Biochemist: The target is PTS fructose transporter subunit IIB from Lactobacillaceae.

Target sequence: MSLTIKLARIDSRLIHGQVVTGWARVAQPNRILVVDDTVAQDSLQKTLLKQAAPAGMKVNCITVEKMIQIWGDPKFDVIKALVLTKGPEAMAEMVKGGVSIPEVNVGNMTFEDGKTVIASNLAVSQEDVDAFNYLHDQGVKLSRQMVPGDSAVDVMDLLKKADLE

Starting minibinder: SKLFDRDLRGLQKVFYSLNPEEQKVYIKNLEEQIDFILNPESPFGKILHGLEDISPKDYIMAEVLMKLVKEYRAQ

Backbone model:
Amino acid sequence: MSLTIKLARIDSRLIHGQVVTGWARVAQPNRILVVDDTVAQDSLQKTLLKQAAPAGMKVNCITVEKMIQIWGDPKFDVIKALVLTKGPEAMAEMVKGGVSIPEVNVGNMTFEDGKTVIASNLAVSQEDVDAFNYLHDQGVKLSRQMVPGDSAVDVMDLLKKADLE
Amino acid sequence: SKLFDRDLRGLQKVFYSLNPEEQKVYIKNLEEQIDFILNPESPFGKILHGLEDISPKDYIMAEVLMKLVKEYRAQ
Repeated sequence: MSLTIKLARIDSRLIHGQVVTGWARVAQPNRILVVDDTVAQDSLQKTLLKQAAPAGMKVNCITVEKMIQIWGDPKFDVIKALVLTKGPEAMAEMVKGGVSIPEVNVGNMTFEDGKTVIASNLAVSQEDVDAFNYLHDQGVKLSRQMVPGDSAVDVMDLLKKADLE
Repeated sequence: SKLFDRDLRGLQKVFYSLNPEEQKVYIKNLEEQIDFILNPESPFGKILHGLEDISPKDYIMAEVLMKLVKEYRAQ
């Protein structure tokens, strides 16, 4: 028995404003798990993220390794999680570690030098593409959806249109 | 320490940019985080400590948070 992942979402801003509130309303989690090795070791970033969440929403910032460890631990079966990562790399590592993630919701991925824009507010590096390919090859559905009311778009179609592999 | 001062300044910058109602929520959340770090024996804390690890840096952060809460409460 494992904790329940109500929604697995990529958002490079992790927790910000009404976007996370909207997704929490739809997914009905009892806890947000921010899975990021750098954030987990940065007490200021953790504090700021916990502040950004809706009132009453519990937030934990943990490493990928910790997420893999708690996945199989019955102690945490009561958790109904909204899982957030900054990019597909952490999602791919969780799946490699045995975390069952049947689908990933792809939100904002902020442009940075060296990334290619493949849709509005969705920019990817080659490392991101490799991680998306891995997730796809493992049967993970990859849906682009910025807010709950948007139509879902297959990320693999966006990658193909951008001639990325 | 330098980490203490840096973290305090970072949190103060955010805090003093907020309106009074936002400040109230911010402080409440800091108090909950202080409780998470410092009170492993509460029913809430026991479950959470197996989930999120607490490091020496987190205890320094608790001191930073308590200082900011004290500043707010003194207003």

All structures and binding outcomes here are computed predictions, with no experiment behind them.

In the binder's third helix, Leu51 rests against target Leu33, Asn60, Ile70, Phe76 and Ile79. What does changing leucine 51 to phenylalanine do to binding?

Structural biologist: Predicted binding becomes weaker, so leucine stays. The ring keeps those neighbours and also reaches target Ile62 and Lys66. Touching more residues need not mean fitting better, and this largely hydrophobic patch may accommodate a rigid ring less comfortably.

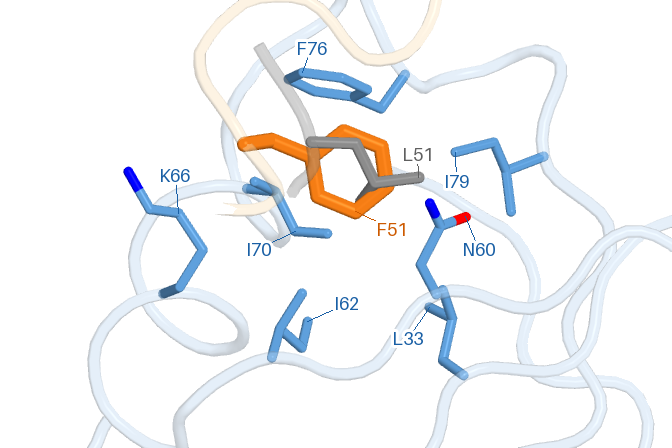
Leucine 51 (gray) to phenylalanine (orange), with target Leu33, Asn60, Ile62, Lys66, Ile70, Phe76 and Ile79 in blue. The close-ups each come from a single predicted structure, whose polar contacts are dashed; some don't hold up in repeat predictions, and the text doesn't count them.

Biochemist: I'd welcome your opinion on whether leucine 51 to lysine, at that same patch, pushes affinity up or down.

Structural biologist: Far down, in the prediction. No reliable bound arrangement emerges, so I can't describe new contacts. The likely problem is the cost of burying a charge among nonpolar side chains.

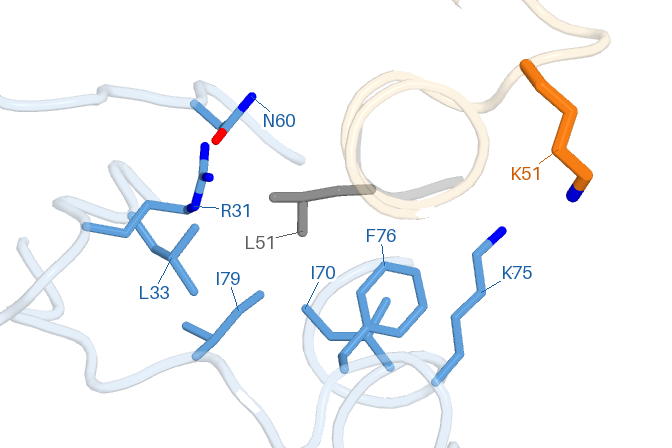
Leucine 51 to lysine, overlaid on the earlier pose, with target residues including Leu33, Ile70, Phe76 and Ile79.

Biochemist: Tyr26, in the binder's second helix, lies against target Gln51. Can the tyrosine 26 to phenylalanine variant out-bind the incumbent?

Structural biologist: Yes, it is predicted to, and it becomes the incumbent. The ring still meets Gln51, while binder Val14 gains contact with target Leu48. Removing the hydroxyl may let the surfaces settle together more easily.

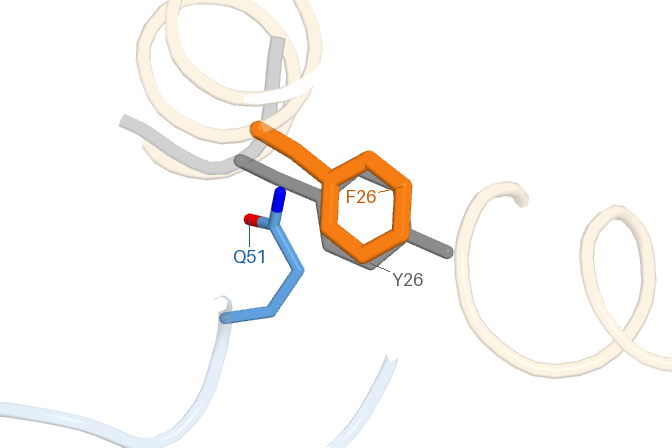
Tyrosine 26 to phenylalanine, beside target Gln51.

Biochemist: Phe36, on the same helix, has no consistent target contact. Does binding rise after changing phenylalanine 36 to aspartate?

Structural biologist: Yes, predicted binding rises sharply, and Asp36 is carried forward with Phe26. It forms a salt bridge with target Lys58, although the backbone of binder Gly50 loses a hydrogen bond to target Lys66. The gain probably comes from trading an idle hydrophobic ring for a complementary charge.

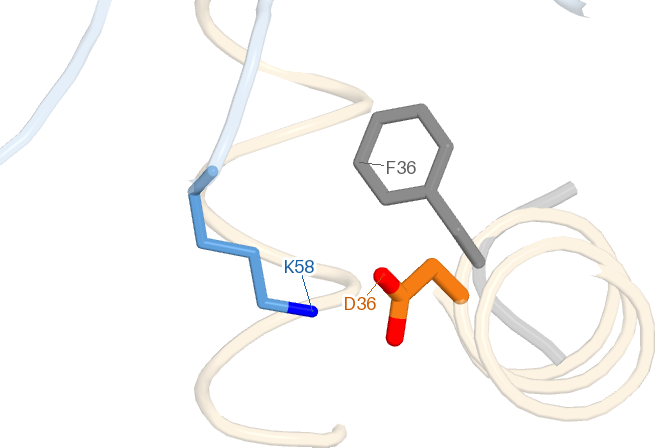
Phenylalanine 36 to aspartate, with target Lys58.

Biochemist: Also in that helix, Gln33 touches target Thr47 and hydrogen-bonds to it. Any binding penalty from glutamine 33 to lysine?

Structural biologist: Yes, a predicted penalty, so glutamine remains. Lysine still touches Thr47 but loses the hydrogen bond and sits near target Lys50, where the like charges presumably repel. The backbone of binder Phe26 also loses its hydrogen bond to target Gln51.

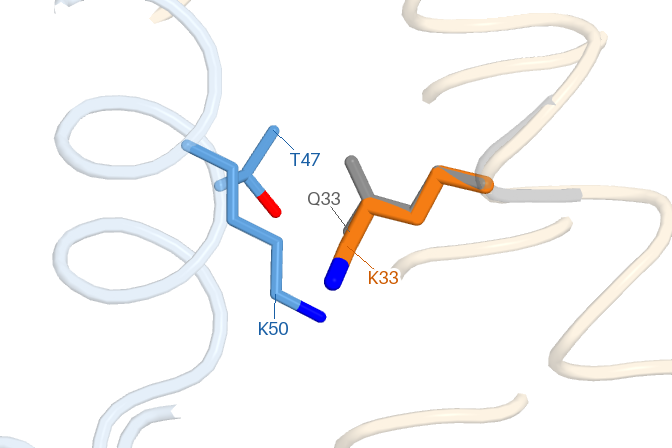
Glutamine 33 to lysine, with target Thr47 and Lys50.

Biochemist: The incumbent's Leu51 contacts target Asn60, Ile70, Phe76 and Ile79. What consequence does leucine 51 to serine have for binding?

Structural biologist: Modelled binding becomes much weaker. Serine only grazes target Lys66, and the binder shifts, losing the salt bridges from its Asp36 and Glu52 to target Lys58 and Lys46, respectively. A small polar group apparently cannot fill the patch, which suggests that leucine helps position the whole binder.

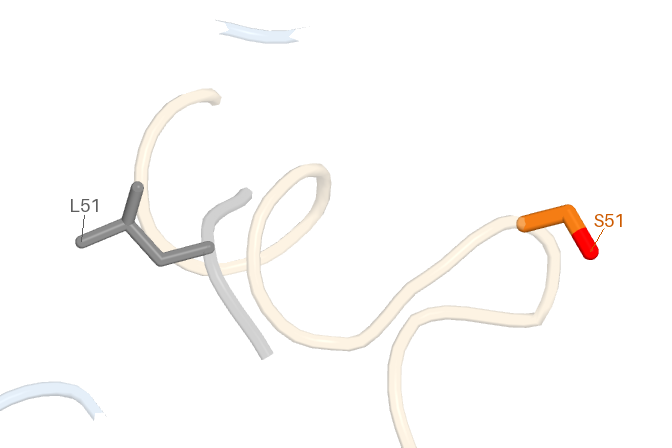
Leucine 51 to serine, with the earlier binder overlaid on the new pose.

Biochemist: Leu8, in the binder's first helix, makes no lasting target contact. In your view, does leucine 8 to phenylalanine push affinity up or down?

Structural biologist: Neither direction, the prediction suggests, and the incumbent stands. The ring finds no regular partner either, which probably explains the indifference. Elsewhere, binder Ile47 gains contact with target Arg31, and binder Arg6 loses a salt bridge to target Asp42.

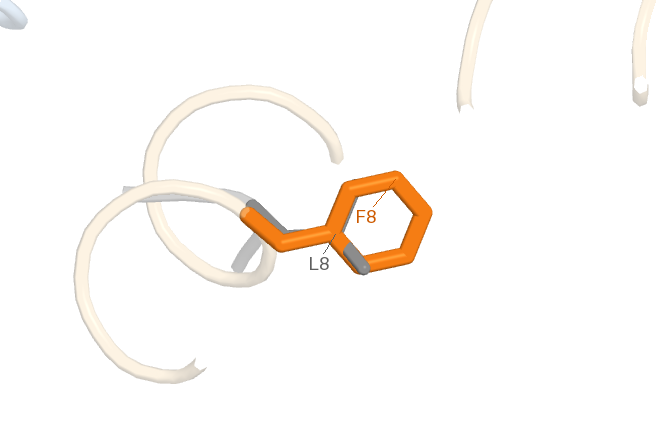
Leucine 8 to phenylalanine, with no target residue near enough to draw.

Biochemist: Glu52, in a binder loop, forms salt bridges with target Lys46 and Lys50. It also lies against target Asn60 and Cys61, hydrogen-bonding to the former and to the latter's backbone. Can the glutamate 52 to lysine variant out-bind the incumbent?

Structural biologist: No, it is predicted to fall far short. That entire network disappears, leaving a glancing contact with target Lys66, which loses its salt bridge to binder Asp53. A site flanked by lysines probably repels another positive charge.

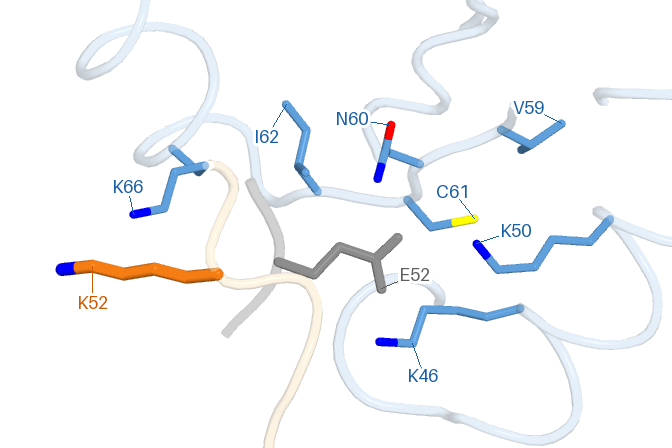
Glutamate 52 to lysine, with target residues including Lys46, Lys50, Asn60, Cys61 and Lys66.

Biochemist: Tell me whether binding rises after changing glutamate 52 to aspartate, within that same network.

Structural biologist: No, computed binding falls steeply. Aspartate merely brushes target Asn60, Cys61 and Ile62, making none of glutamate's salt bridges or hydrogen bonds. Charge alone seems insufficient: with one methylene fewer, the carboxylate probably cannot reach its partners.

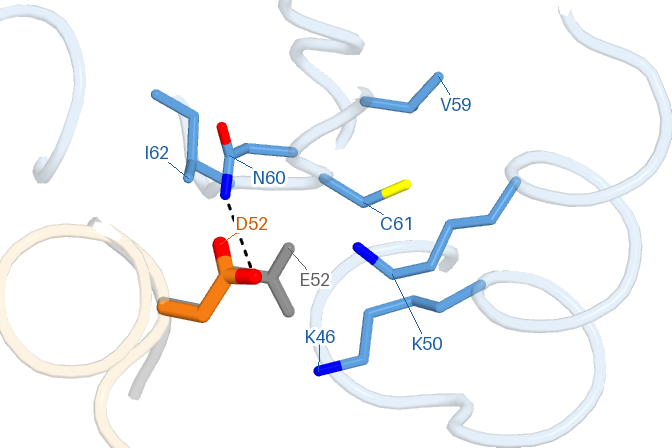
Glutamate 52 to aspartate, with target Lys46, Lys50 and Val59 through Ile62.

Biochemist: Phe44, in the binder's third helix, leans on target Lys58. Any binding penalty from phenylalanine 44 to glutamate?

Structural biologist: None; it's a predicted bonus, and Glu44 joins Phe26 and Asp36 in the incumbent. It keeps the Lys58 contact and adds a salt bridge to target Arg31, which binder Ile47 now touches too. Matching this positive region seems to outweigh losing the hydrogen bond from binder Phe26's backbone to target Gln51.

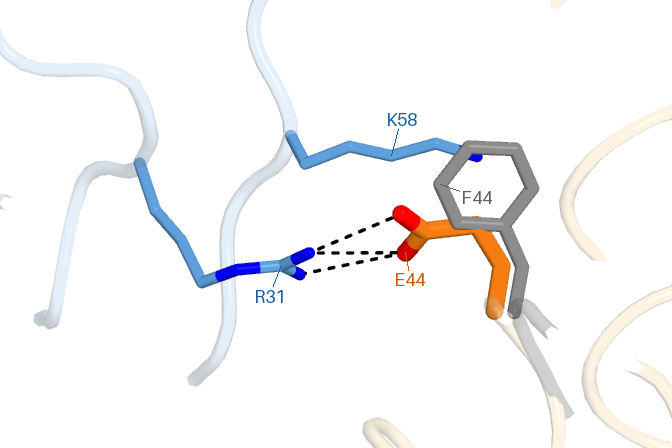
Phenylalanine 44 to glutamate, with target Arg31 and Lys58.

Biochemist: Binder Glu52 still engages target Lys46, Lys50, Asn60 and Cys61. How does glutamate 52 to leucine affect binding?

Structural biologist: Binding is predicted to weaken, so glutamate stays. Leucine only skims target Lys46, Cys61 and Ile62, and its side chain cannot form salt bridges or hydrogen bonds. New hydrogen bonds to target Gln51, from binder Asn29 and the Phe26 backbone, apparently fail to compensate.

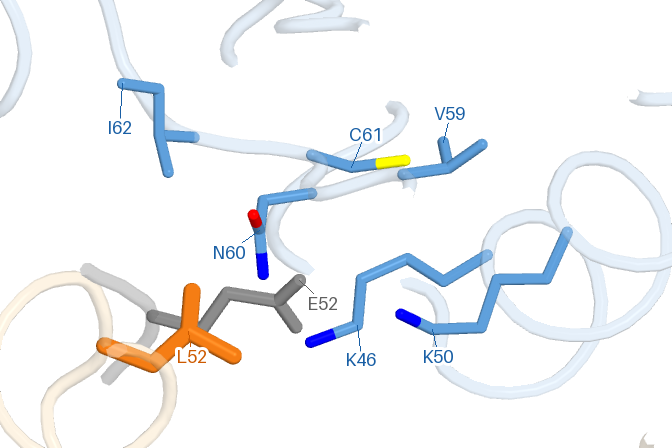
Glutamate 52 to leucine, with target Lys46, Lys50 and Val59 through Ile62.

Biochemist: Leu30, in the binder's second helix, lightly touches target Thr47 and Gln51. Would you say leucine 30 to serine moves affinity up or down?

Structural biologist: Neither, as modelled, so it isn't adopted. Ser30 hydrogen-bonds to Gln51 through its backbone, and binder Val25 meets target Ala55, but binder Asp53 and Asp58 lose bonds to target Lys66 and Ser43, respectively. The gains and losses may cancel.

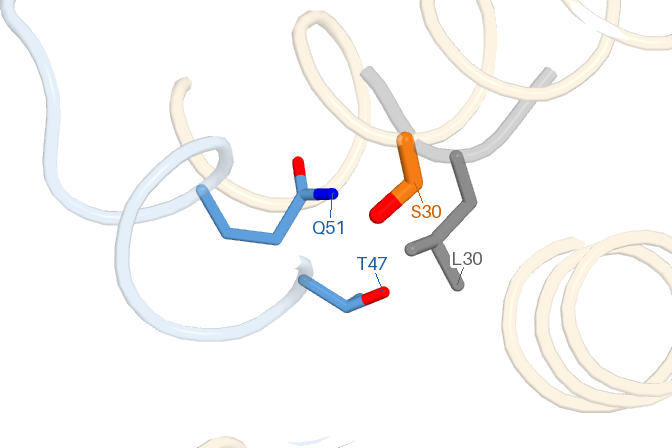
Leucine 30 to serine, with target Thr47 and Gln51.

Biochemist: Asp58, in the binder's fourth helix, has a hydrogen bond to target Ser43 and a salt bridge to target Lys46. Can the aspartate 58 to valine variant out-bind the incumbent?

Structural biologist: No, it ties in the prediction, and aspartate is retained. Valine scarcely reaches either partner and makes neither bond. The contacts don't explain why that costs so little, though polar bonds often only just repay the cost of displacing water.

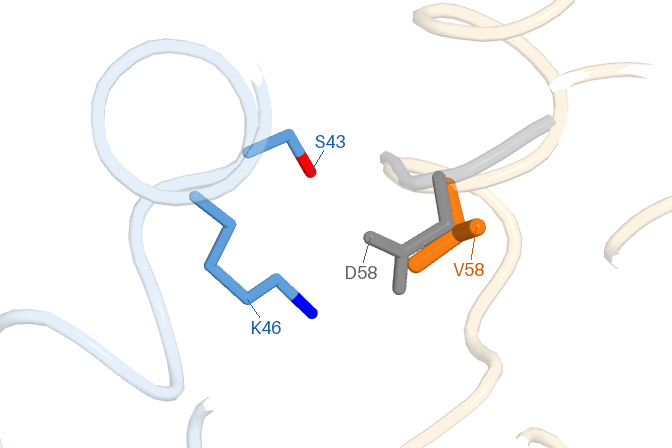
Aspartate 58 to valine, with target Ser43 and Lys46.

Biochemist: Gly50, in the binder's third helix, makes faint contact with target Lys66 and Phe76. Does binding rise after glycine 50 to alanine?

Structural biologist: No, predicted binding stays flat, and glycine remains. Alanine rests on Phe76 and its backbone hydrogen-bonds to Lys66, while binder Gln33 loses contact with target Lys50. The methyl group seems to fit without offering a net benefit.

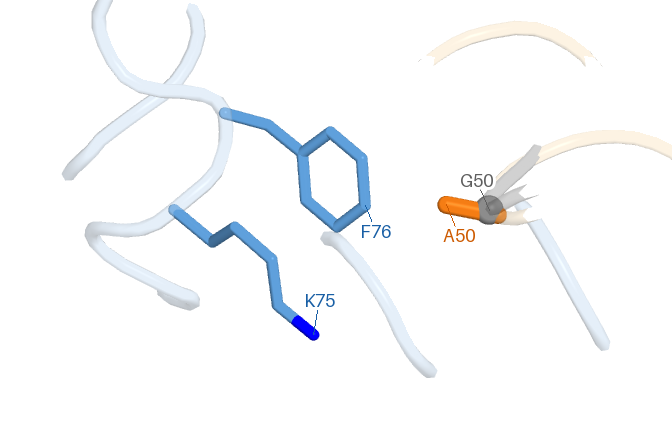
Glycine 50 to alanine, with target Lys75 and Phe76.

Biochemist: Met61, in the binder's fourth helix, sits against target Ser43 and Leu44. Is there a binding penalty from methionine 61 to alanine?

Structural biologist: Yes, a large predicted penalty. Alanine holds no stable target contact, and binder Asp53 and Asp58 lose their salt bridges. Methionine's long nonpolar side chain probably covers Leu44 and steadies this part of the interface, which a methyl group is too short to do.

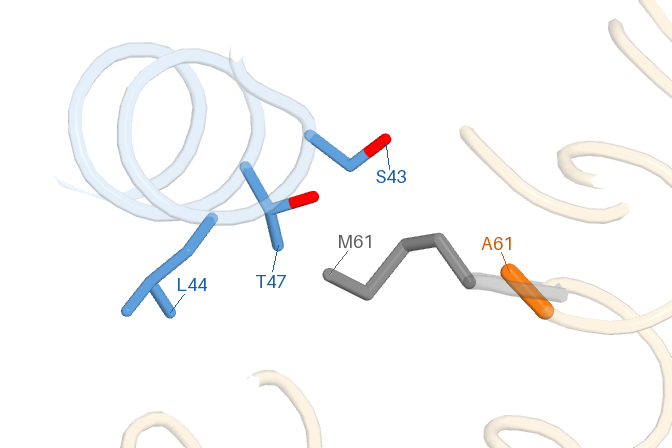
Methionine 61 to alanine, with target Ser43, Leu44 and Thr47.

Biochemist: Glu32, in the incumbent's second helix, only grazes target Lys58. What consequence does glutamate 32 to isoleucine have for binding?

Structural biologist: Essentially none is predicted, so the incumbent holds. Isoleucine is similarly marginal against Lys58. With binder Asp36 already pairing with that lysine, the charge at position 32 may be dispensable.

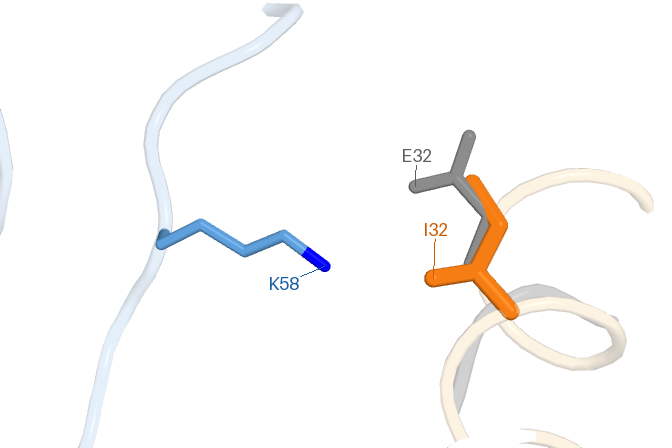
Glutamate 32 to isoleucine, with target Lys58.

Biochemist: Which design ranks best overall?

Structural biologist: The one combining tyrosine 26 to phenylalanine, phenylalanine 36 to aspartate and phenylalanine 44 to glutamate. Its predicted binding is far better than the starting design's, and its interface is modelled with confidence.

Its sequence: SKLFDRDLRGLQKVFYSLNPEEQKVFIKNLEEQIDDILNPESPEGKILHGLEDISPKDYIMAEVLMKLVKEYRAQ

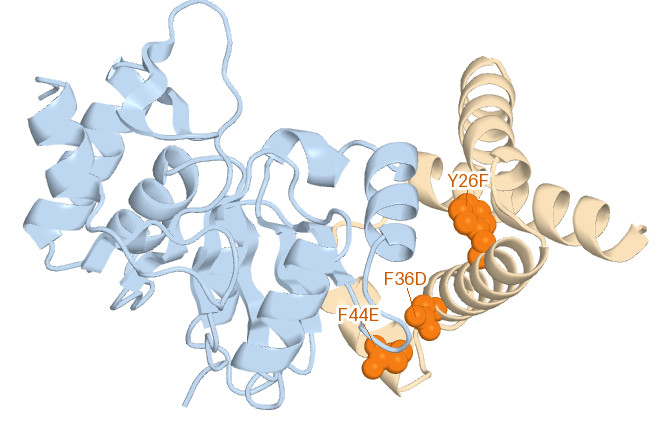
The final complex, with the target pale blue, the binder pale orange and the replaced side chains as orange spheres.

Biochemist: What does this target want from a binder, then?

Structural biologist: The predictions favor well-fitted hydrophobic anchors alongside acids that reach the target's positive charges. Binder position 51 prefers leucine against target Ile70 and Phe76, and position 61 prefers methionine's length against target Leu44. At binder position 26, phenylalanine suits target Gln51 better than tyrosine does. The favored acids are binder Glu52 for target Lys46 and Lys50, binder Asp36 for target Lys58, and binder Glu44 for target Arg31, while binder Gln33 supplies a neutral hydrogen-bonding partner for target Thr47.

Binder positions 8, 30, 32, 50 and 58 each tolerate the one replacement tried. The predictions argue against lysine at 33, 51 or 52, against shrinking either anchor or putting a ring at 51, and against shortening Glu52 or removing its charge.